Researcher: Which surface of the target, a DUF370 domain-containing protein from Bacillota, does this minibinder cover? These are the sequences.

Target: MFLHLGGDYIIPSDQIIGVFDIKTAKALSTREFLKRTHSRNMHVNVAEDQIPKAFVVTNDKIYLSAIAGATLRRRCNFLSKSKFT

Starting binder: GIDSVDDVLEYLDSLFDGKPSRAESVIRGKYKVVIIATDENGDAIYFEIYDEDGDEVAIIRLTRSSLDSLSSETRRLILSFLGDMLDLDLDEQ

Modelled complex:
Amino acid sequence: MFLHLGGDYIIPSDQIIGVFDIKTAKALSTREFLKRTHSRNMHVNVAEDQIPKAFVVTNDKIYLSAIAGATLRRRCNFLSKSKFT
Amino acid sequence: GIDSVDDVLEYLDSLFDGKPSRAESVIRGKYKVVIIATDENGDAIYFEIYDEDGDEVAIIRLTRSSLDSLSSETRRLILSFLGDMLDLDLDEQ
């Protein structure tokens, strides 16, 4: 199972810890997290020159994507509850 | 501190060992958190995070495997971040 993040970036979905709207970075703790992970070279800027709309946290990388977080989360919906009722 | 990370791990361990549940709604700080534990294999815990306007702003998926695969530096960063996002009041303990 893979998640397409835009451009040439496709990642194994089982490595995904979370998919976050970029607006969550309004919180100070989220900004500090992004700063610290950036300083440790963990960021992959999938958005390139576009404004990121989401960030995807995996076990070793933080991917900045221009694809809306809601779209990415809908693609990952197979992880949450579609099979369990 | 480091103690808050250990408390986040203890909380997560309790969820992994808990019984399957369909959904649990918890209001924490500025976010509404819905906890969904799967009963298929008991392998994953999902958190759906909503802001004060009711918009979904994040989904978090934790497994024991994903937690075990983290380097110690990455583990601290991610668990501290998750603790704050989930508004776990760990610093008061």

Modeller: The binder's fourth strand pairs with the target strand running from Ile17 to Asp21. Its third helix covers the target's hydrophobic Phe20, Phe33, Phe55 and Val57, while acidic side chains meet target Lys23, Arg40 and Arg73. All structures and binding outcomes here are computed predictions, not measurements.

Researcher: Taking that binder as the parent, the running best, what do T38L, Y46F, I59F and T74I do?

Modeller: Predicted binding is essentially unchanged, so the parent stays. Binder Phe46 and Phe59 reach target Phe78 and Leu79, and Ile74 trades target Met42 for Val57 and Asn59. Binder Ile78 loses some packing, perhaps cancelling those additions.

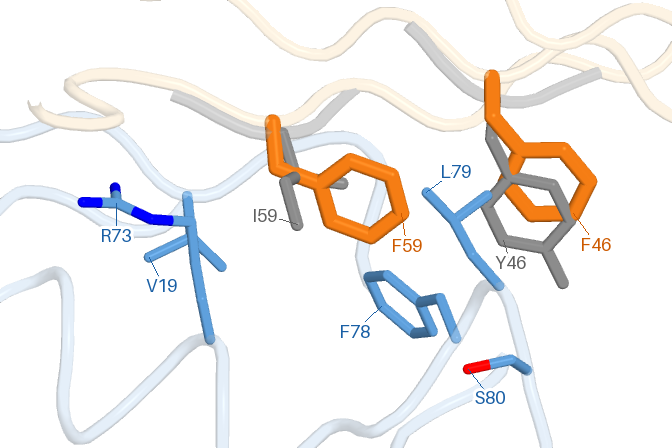
I59F and Y46F near target Phe78 and Leu79, with old side chains gray, new ones orange and target residues blue. Only one of the repeated predictions is pictured each time, with dashes for its possible hydrogen bonds; the text counts only contacts that most of the models share.

Researcher: What about V57A, A58S, I60V and R61E, all in the pairing strand?

Modeller: The modelled interface deteriorates sharply. The backbone hydrogen bonds survive, but the small Ala57 gives up valine's packing against target Asp21, Lys23 and Thr24, and binder Asp55 loses its salt bridge to Lys23. Backbone pairing alone seems insufficient.

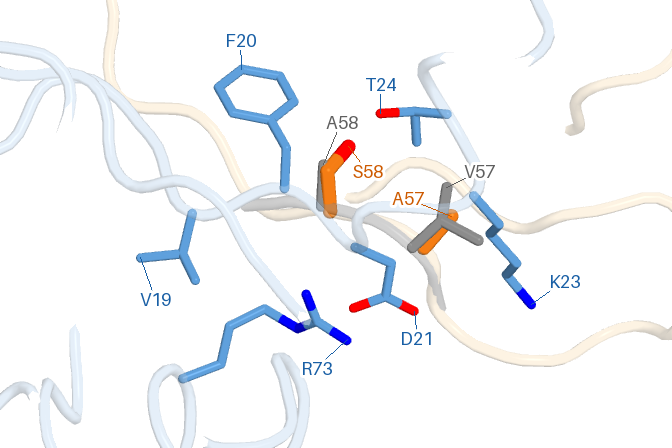
V57A and A58S beside target Phe20, Asp21, Lys23 and Thr24.

Researcher: And I60L, R61Y and F81T?

Modeller: That design is predicted to bind more weakly. Leu60 still touches target Phe20, and Tyr61 adds target Phe78. However, binder Phe81 lay against target Phe20, Thr30, Phe33 and Phe55, a patch that the short threonine hardly reaches.

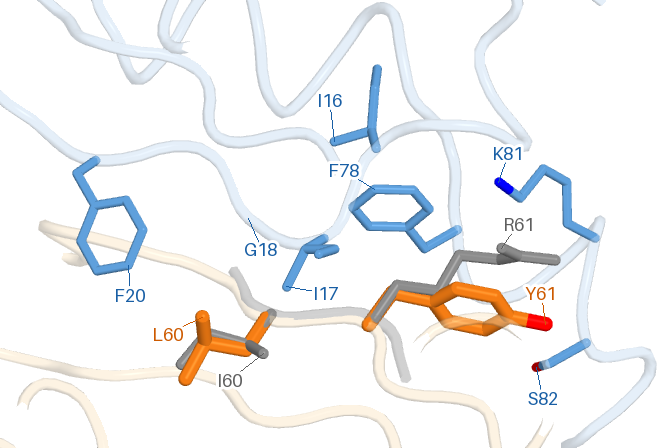
R61Y and I60L near target Ile17, Phe20 and Phe78.

Researcher: How does a trial of S69R, L70Q and I78A fare?

Modeller: It gives a predicted loss. Binder positions 69 and 70 both let go of target Asn59. In the helix, Ala78 keeps target Phe33 but lacks isoleucine's reach to Ile17 and Val57, probably leaving that greasy surface less well covered.

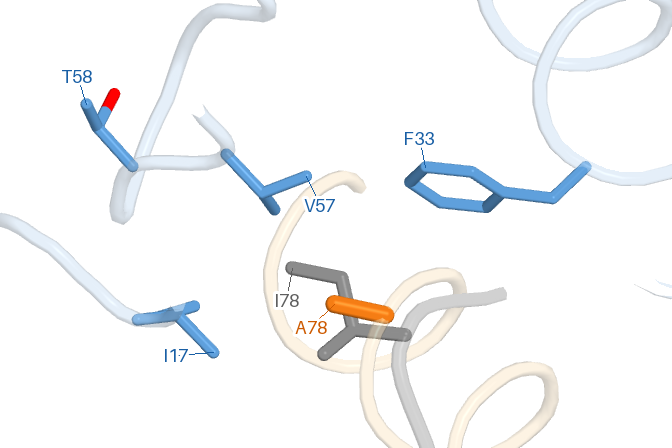
I78A facing target Ile17, Phe33 and Val57.

Researcher: What happens with R61I, L77Y, F81R and D84N?

Modeller: Binding is predicted to stay about level, and the parent is kept. Arg81 loses the ring's packing, but the binder shifts, and Tyr77 lies against target Phe33 and hydrogen-bonds to Thr30. One aromatic may be compensating for the other.

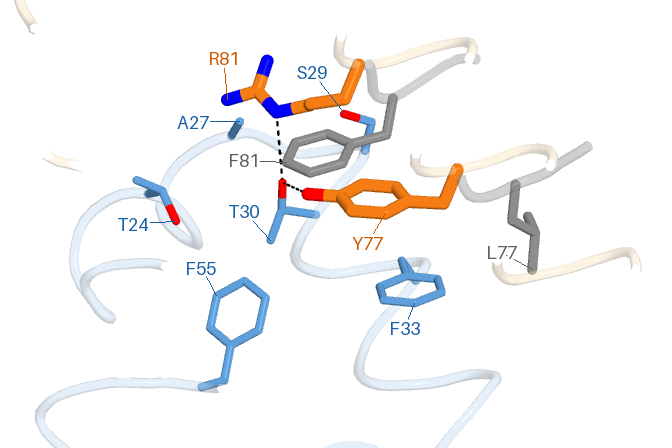
L77Y and F81R near target Thr30 and Phe33, with the old binder overlaid on the new pose.

Researcher: And E48D, I59F, T74I and M85I?

Modeller: There is little predicted change, so none is adopted. Asp48 forms a salt bridge with target Arg73, Phe59 reaches target Phe78, and Ile74 meets target Ile17, Phe33, Val57 and Asn59. Against that, Ile85 loses methionine's contact with target Phe20, and the repositioned binder drops two backbone hydrogen bonds to Arg73.

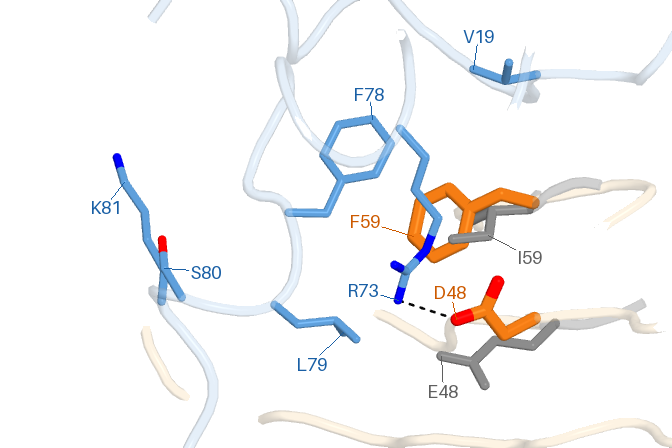
I59F and E48D near target Arg73 and Phe78.

Researcher: What do E40M, Y46F, V57F and A58P do?

Modeller: They bring a large predicted loss. The binder moves, Phe57 no longer pairs with target Asp21, Pro58 leaves target Phe20, and both salt bridges to target Lys23 vanish. A bulky ring beside a proline, which has no backbone NH, plausibly disrupts the strand.

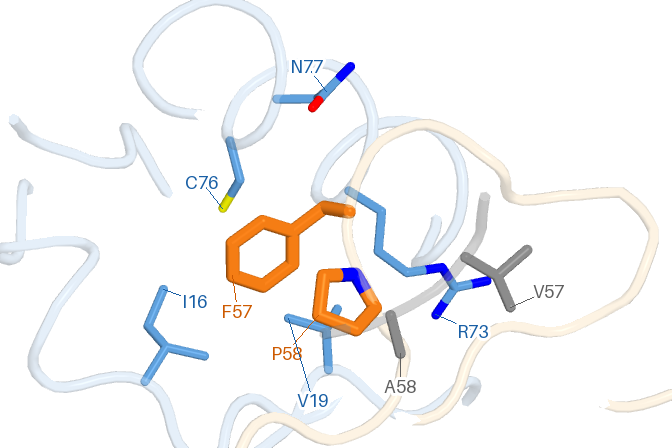
V57F and A58P near target Ile16, Arg73 and Cys76, with the old binder overlaid on the new pose.

Researcher: How about N41E, V57I and L77F?

Modeller: The modelled interface improves, and this becomes the parent. Ile57 keeps all of valine's contacts, while Glu41 only grazes the target. With the pose shifted, Phe77 spans target Phe20, Thr30 and Phe33, where leucine touched Phe33 and Arg36. A ring suits that aromatic patch, though no trial isolates its contribution.

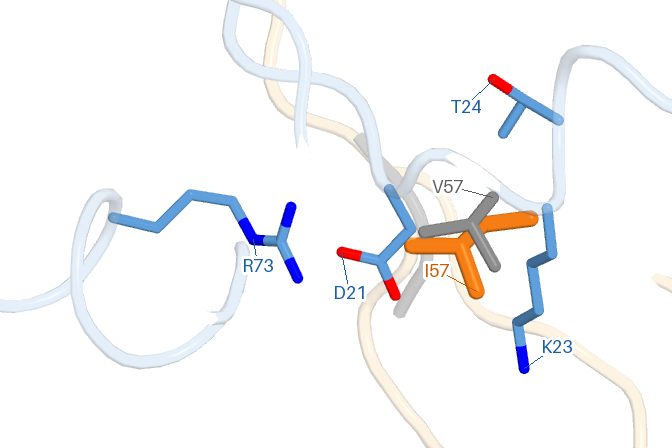
V57I beside target Asp21, Lys23, Thr24 and Arg73.

Researcher: From that parent, what do E56Q, I60L and F77I do?

Modeller: They are expected to hurt. Neutral Gln56 still hydrogen-bonds to target Arg73 but cannot form glutamate's salt bridge. As the binder shifts, Ile77 leaves target Phe20 and Thr30, touching Phe33, Arg36 and Arg40 instead.

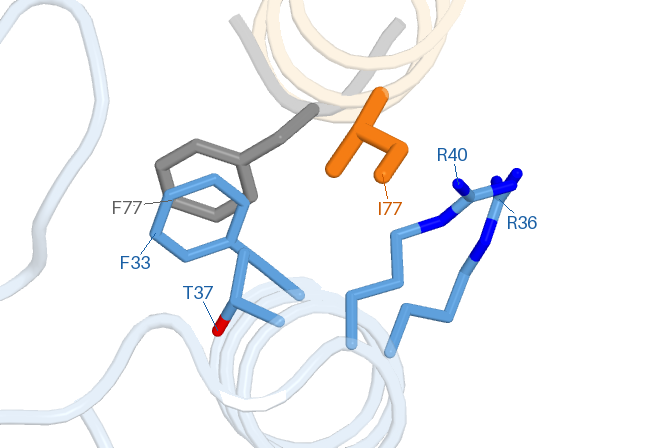
F77I near target Phe33, Arg36 and Arg40, with the old binder overlaid on the new pose.

Researcher: And F77I with R22P, D51E and S71D?

Modeller: This is predicted to bind worse, even though Glu51 keeps the salt bridge to target Lys23 and Asp71 adds one to target Arg40. Ile77 again misses target Phe20 and Thr30. Two losses sharing F77I suggest that the ring matters.

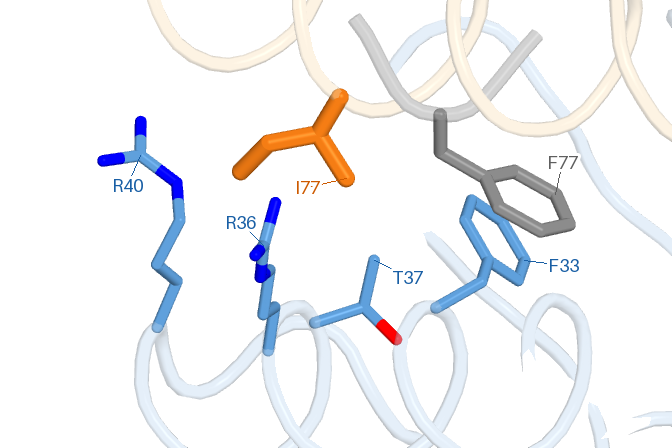
F77I beside target Phe33 and Arg36, with the old binder overlaid on the new pose.

Researcher: What comes of I2F, I59L, E73D and T74I?

Modeller: The design is predicted to bind more tightly and becomes the parent. Threonine at 74 touched only target Phe33, whereas the more hydrophobic isoleucine also reaches Met42, Val57, Asp60 and Ile62. Asp73 bridges to target Arg36 as well as Arg40, Leu59 swaps target Leu79 for Phe78, and Phe2 makes no lasting contact. T74I appeared in two neutral trials, so its value may depend on its companions.

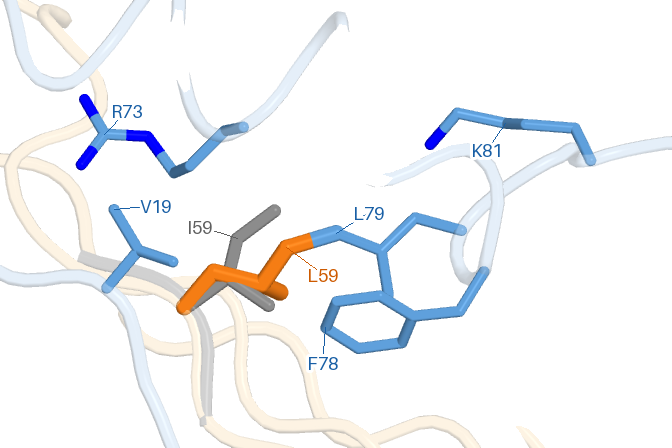
I59L near target Val19, Arg73, Phe78 and Leu79.

Researcher: What do D6E, I36R and Y46F do to this parent?

Modeller: The prediction hardly moves, and the parent stands. Arg36 of the binder loses isoleucine's contact with target Phe84. Phe46 loses tyrosine's packing on target Phe78 and Leu79 and its hydrogen bond to the Phe78 backbone. These loop contacts appear dispensable.

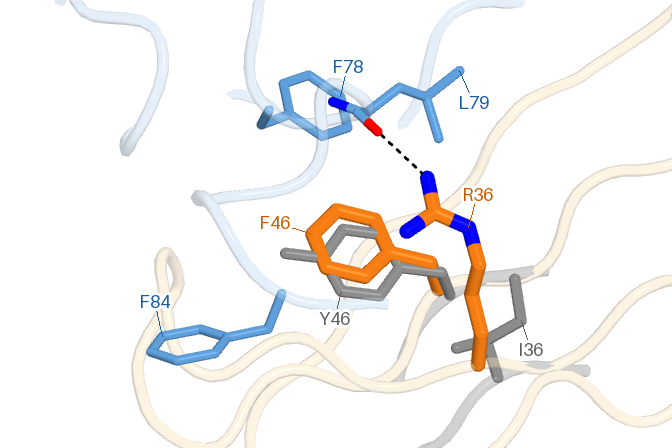
I36R and Y46F near target Phe78, Leu79 and Phe84.

Researcher: And E40D, Y46E and I74D?

Modeller: The modelled interface deteriorates. Asp40 loses target Lys83, though Glu46 gains hydrogen bonds to target Leu79 and Ser80. Asp74 pairs with target Arg40 but keeps only Phe33 of isoleucine's packing partners. A carboxylate probably fits this largely hydrophobic pocket poorly.

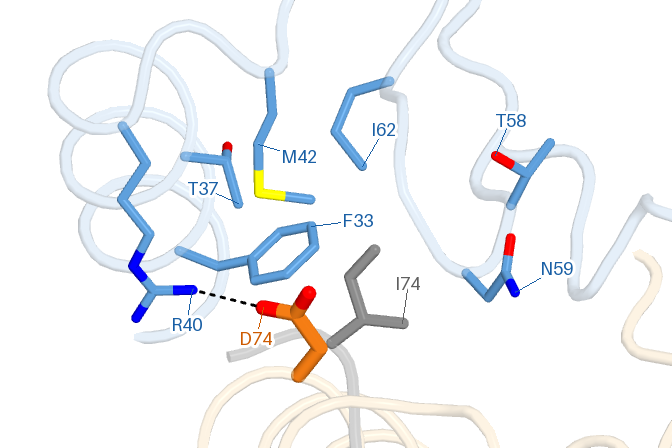
I74D among target Phe33, Arg40, Met42 and Ile62.

Researcher: How do S71G, I74L and F81L fare?

Modeller: Weaker binding is predicted. Gly71 loses serine's hydrogen bonds to the backbone of target Asn59, and Leu81 only brushes target Phe20. Leu74 retains target Phe33 and Val57 but misses Met42 and Ile62, so shape may matter alongside hydrophobicity.

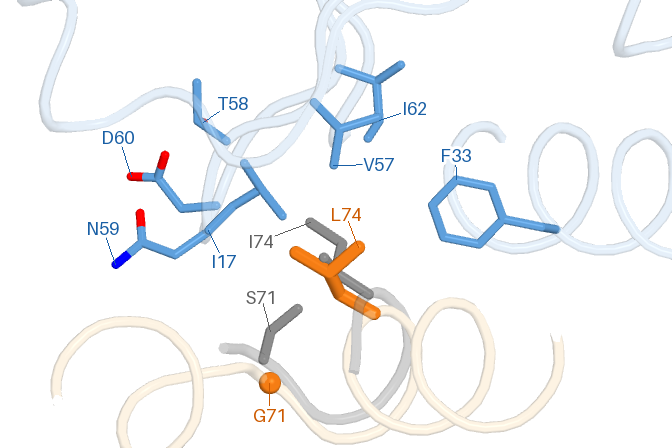
I74L and S71G near target Phe33, Val57, Asn59 and Ile62.

Researcher: What about E41M, Y46K, L59P and D73E?

Modeller: That set is expected to hurt. Met41 forfeits a salt bridge to target Lys83, and Lys46 and Pro59 both leave target Phe78, although Pro59 still hydrogen-bonds to target Val19. Glu73 keeps both arginine salt bridges, so its contacts don't explain the loss.

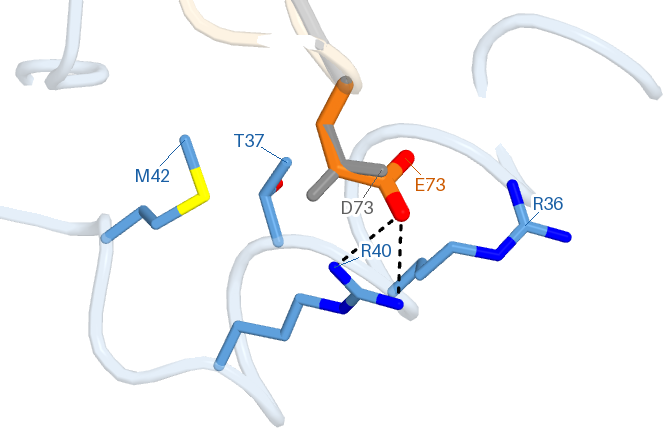
D73E beside target Arg36, Arg40 and Met42.

Researcher: And I60K, R61L and F81M?

Modeller: The predicted loss is large, and the binder has no reliable placement from which to read contacts. In the parent, Ile60 and Phe81 both rest on target Phe20, and Arg61 pairs with target Ile17. Burying a lysine against Phe20 could be costly, but that is an inference.

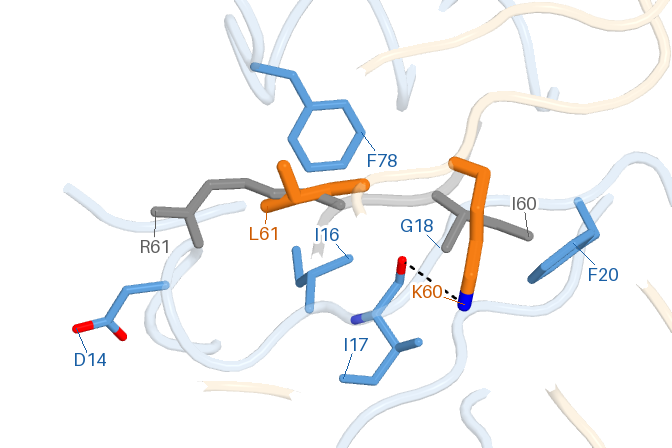
I60K and R61L near target Ile17, Phe20 and Phe78.

Researcher: Which design comes out best overall?

Modeller: The one carrying the substitutions N41E, V57I and L77F, followed by I2F, I59L, E73D and T74I. Its interface is confidently modelled, and it is predicted to bind better than the start.

Final binder: GFDSVDDVLEYLDSLFDGKPSRAESVIRGKYKVVIIATDEEGDAIYFEIYDEDGDEIALIRLTRSSLDSLSSDIRRFILSFLGDMLDLDLDEQ

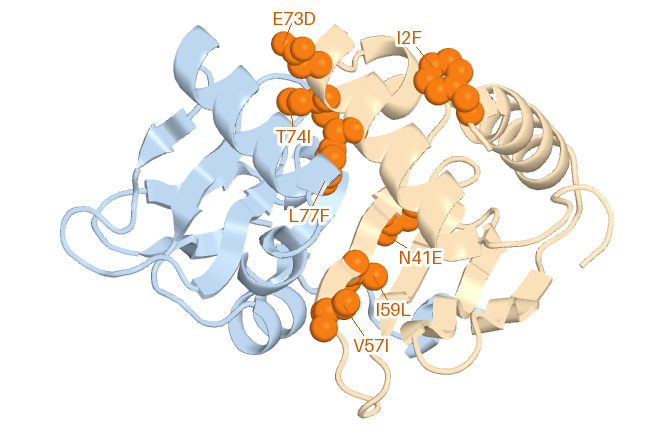
The final complex, with the target pale blue, the binder pale orange and side chains that differ from the start as orange spheres.

Researcher: What does this target want from a binder?

Modeller: The predictions favor a strand at binder positions 57 to 61 paired with target Ile17, Val19 and Asp21, with a branched hydrophobic residue at 57 and nonpolar side chains at 58 and 60 against Phe20. In the binder's helix, they favor Ile74 in the pocket of target Phe33, Met42, Val57 and Ile62, with Phe77, Ile78 and Phe81 covering the patch around Phe20. Around that core, acids at binder 51, 56 and 73 complement target Lys23, Arg73, Arg36 and Arg40, and binder Ser71 holds the Asn59 backbone.

Most substitutions come in groups, so single effects remain uncertain. Still, the predictions argue against proline in the strand, alanine or phenylalanine at 57, charge at 60 or 74, isoleucine at 77 and alanine at 78. Extra contacts at the rim do not seem to repay lost packing in the core.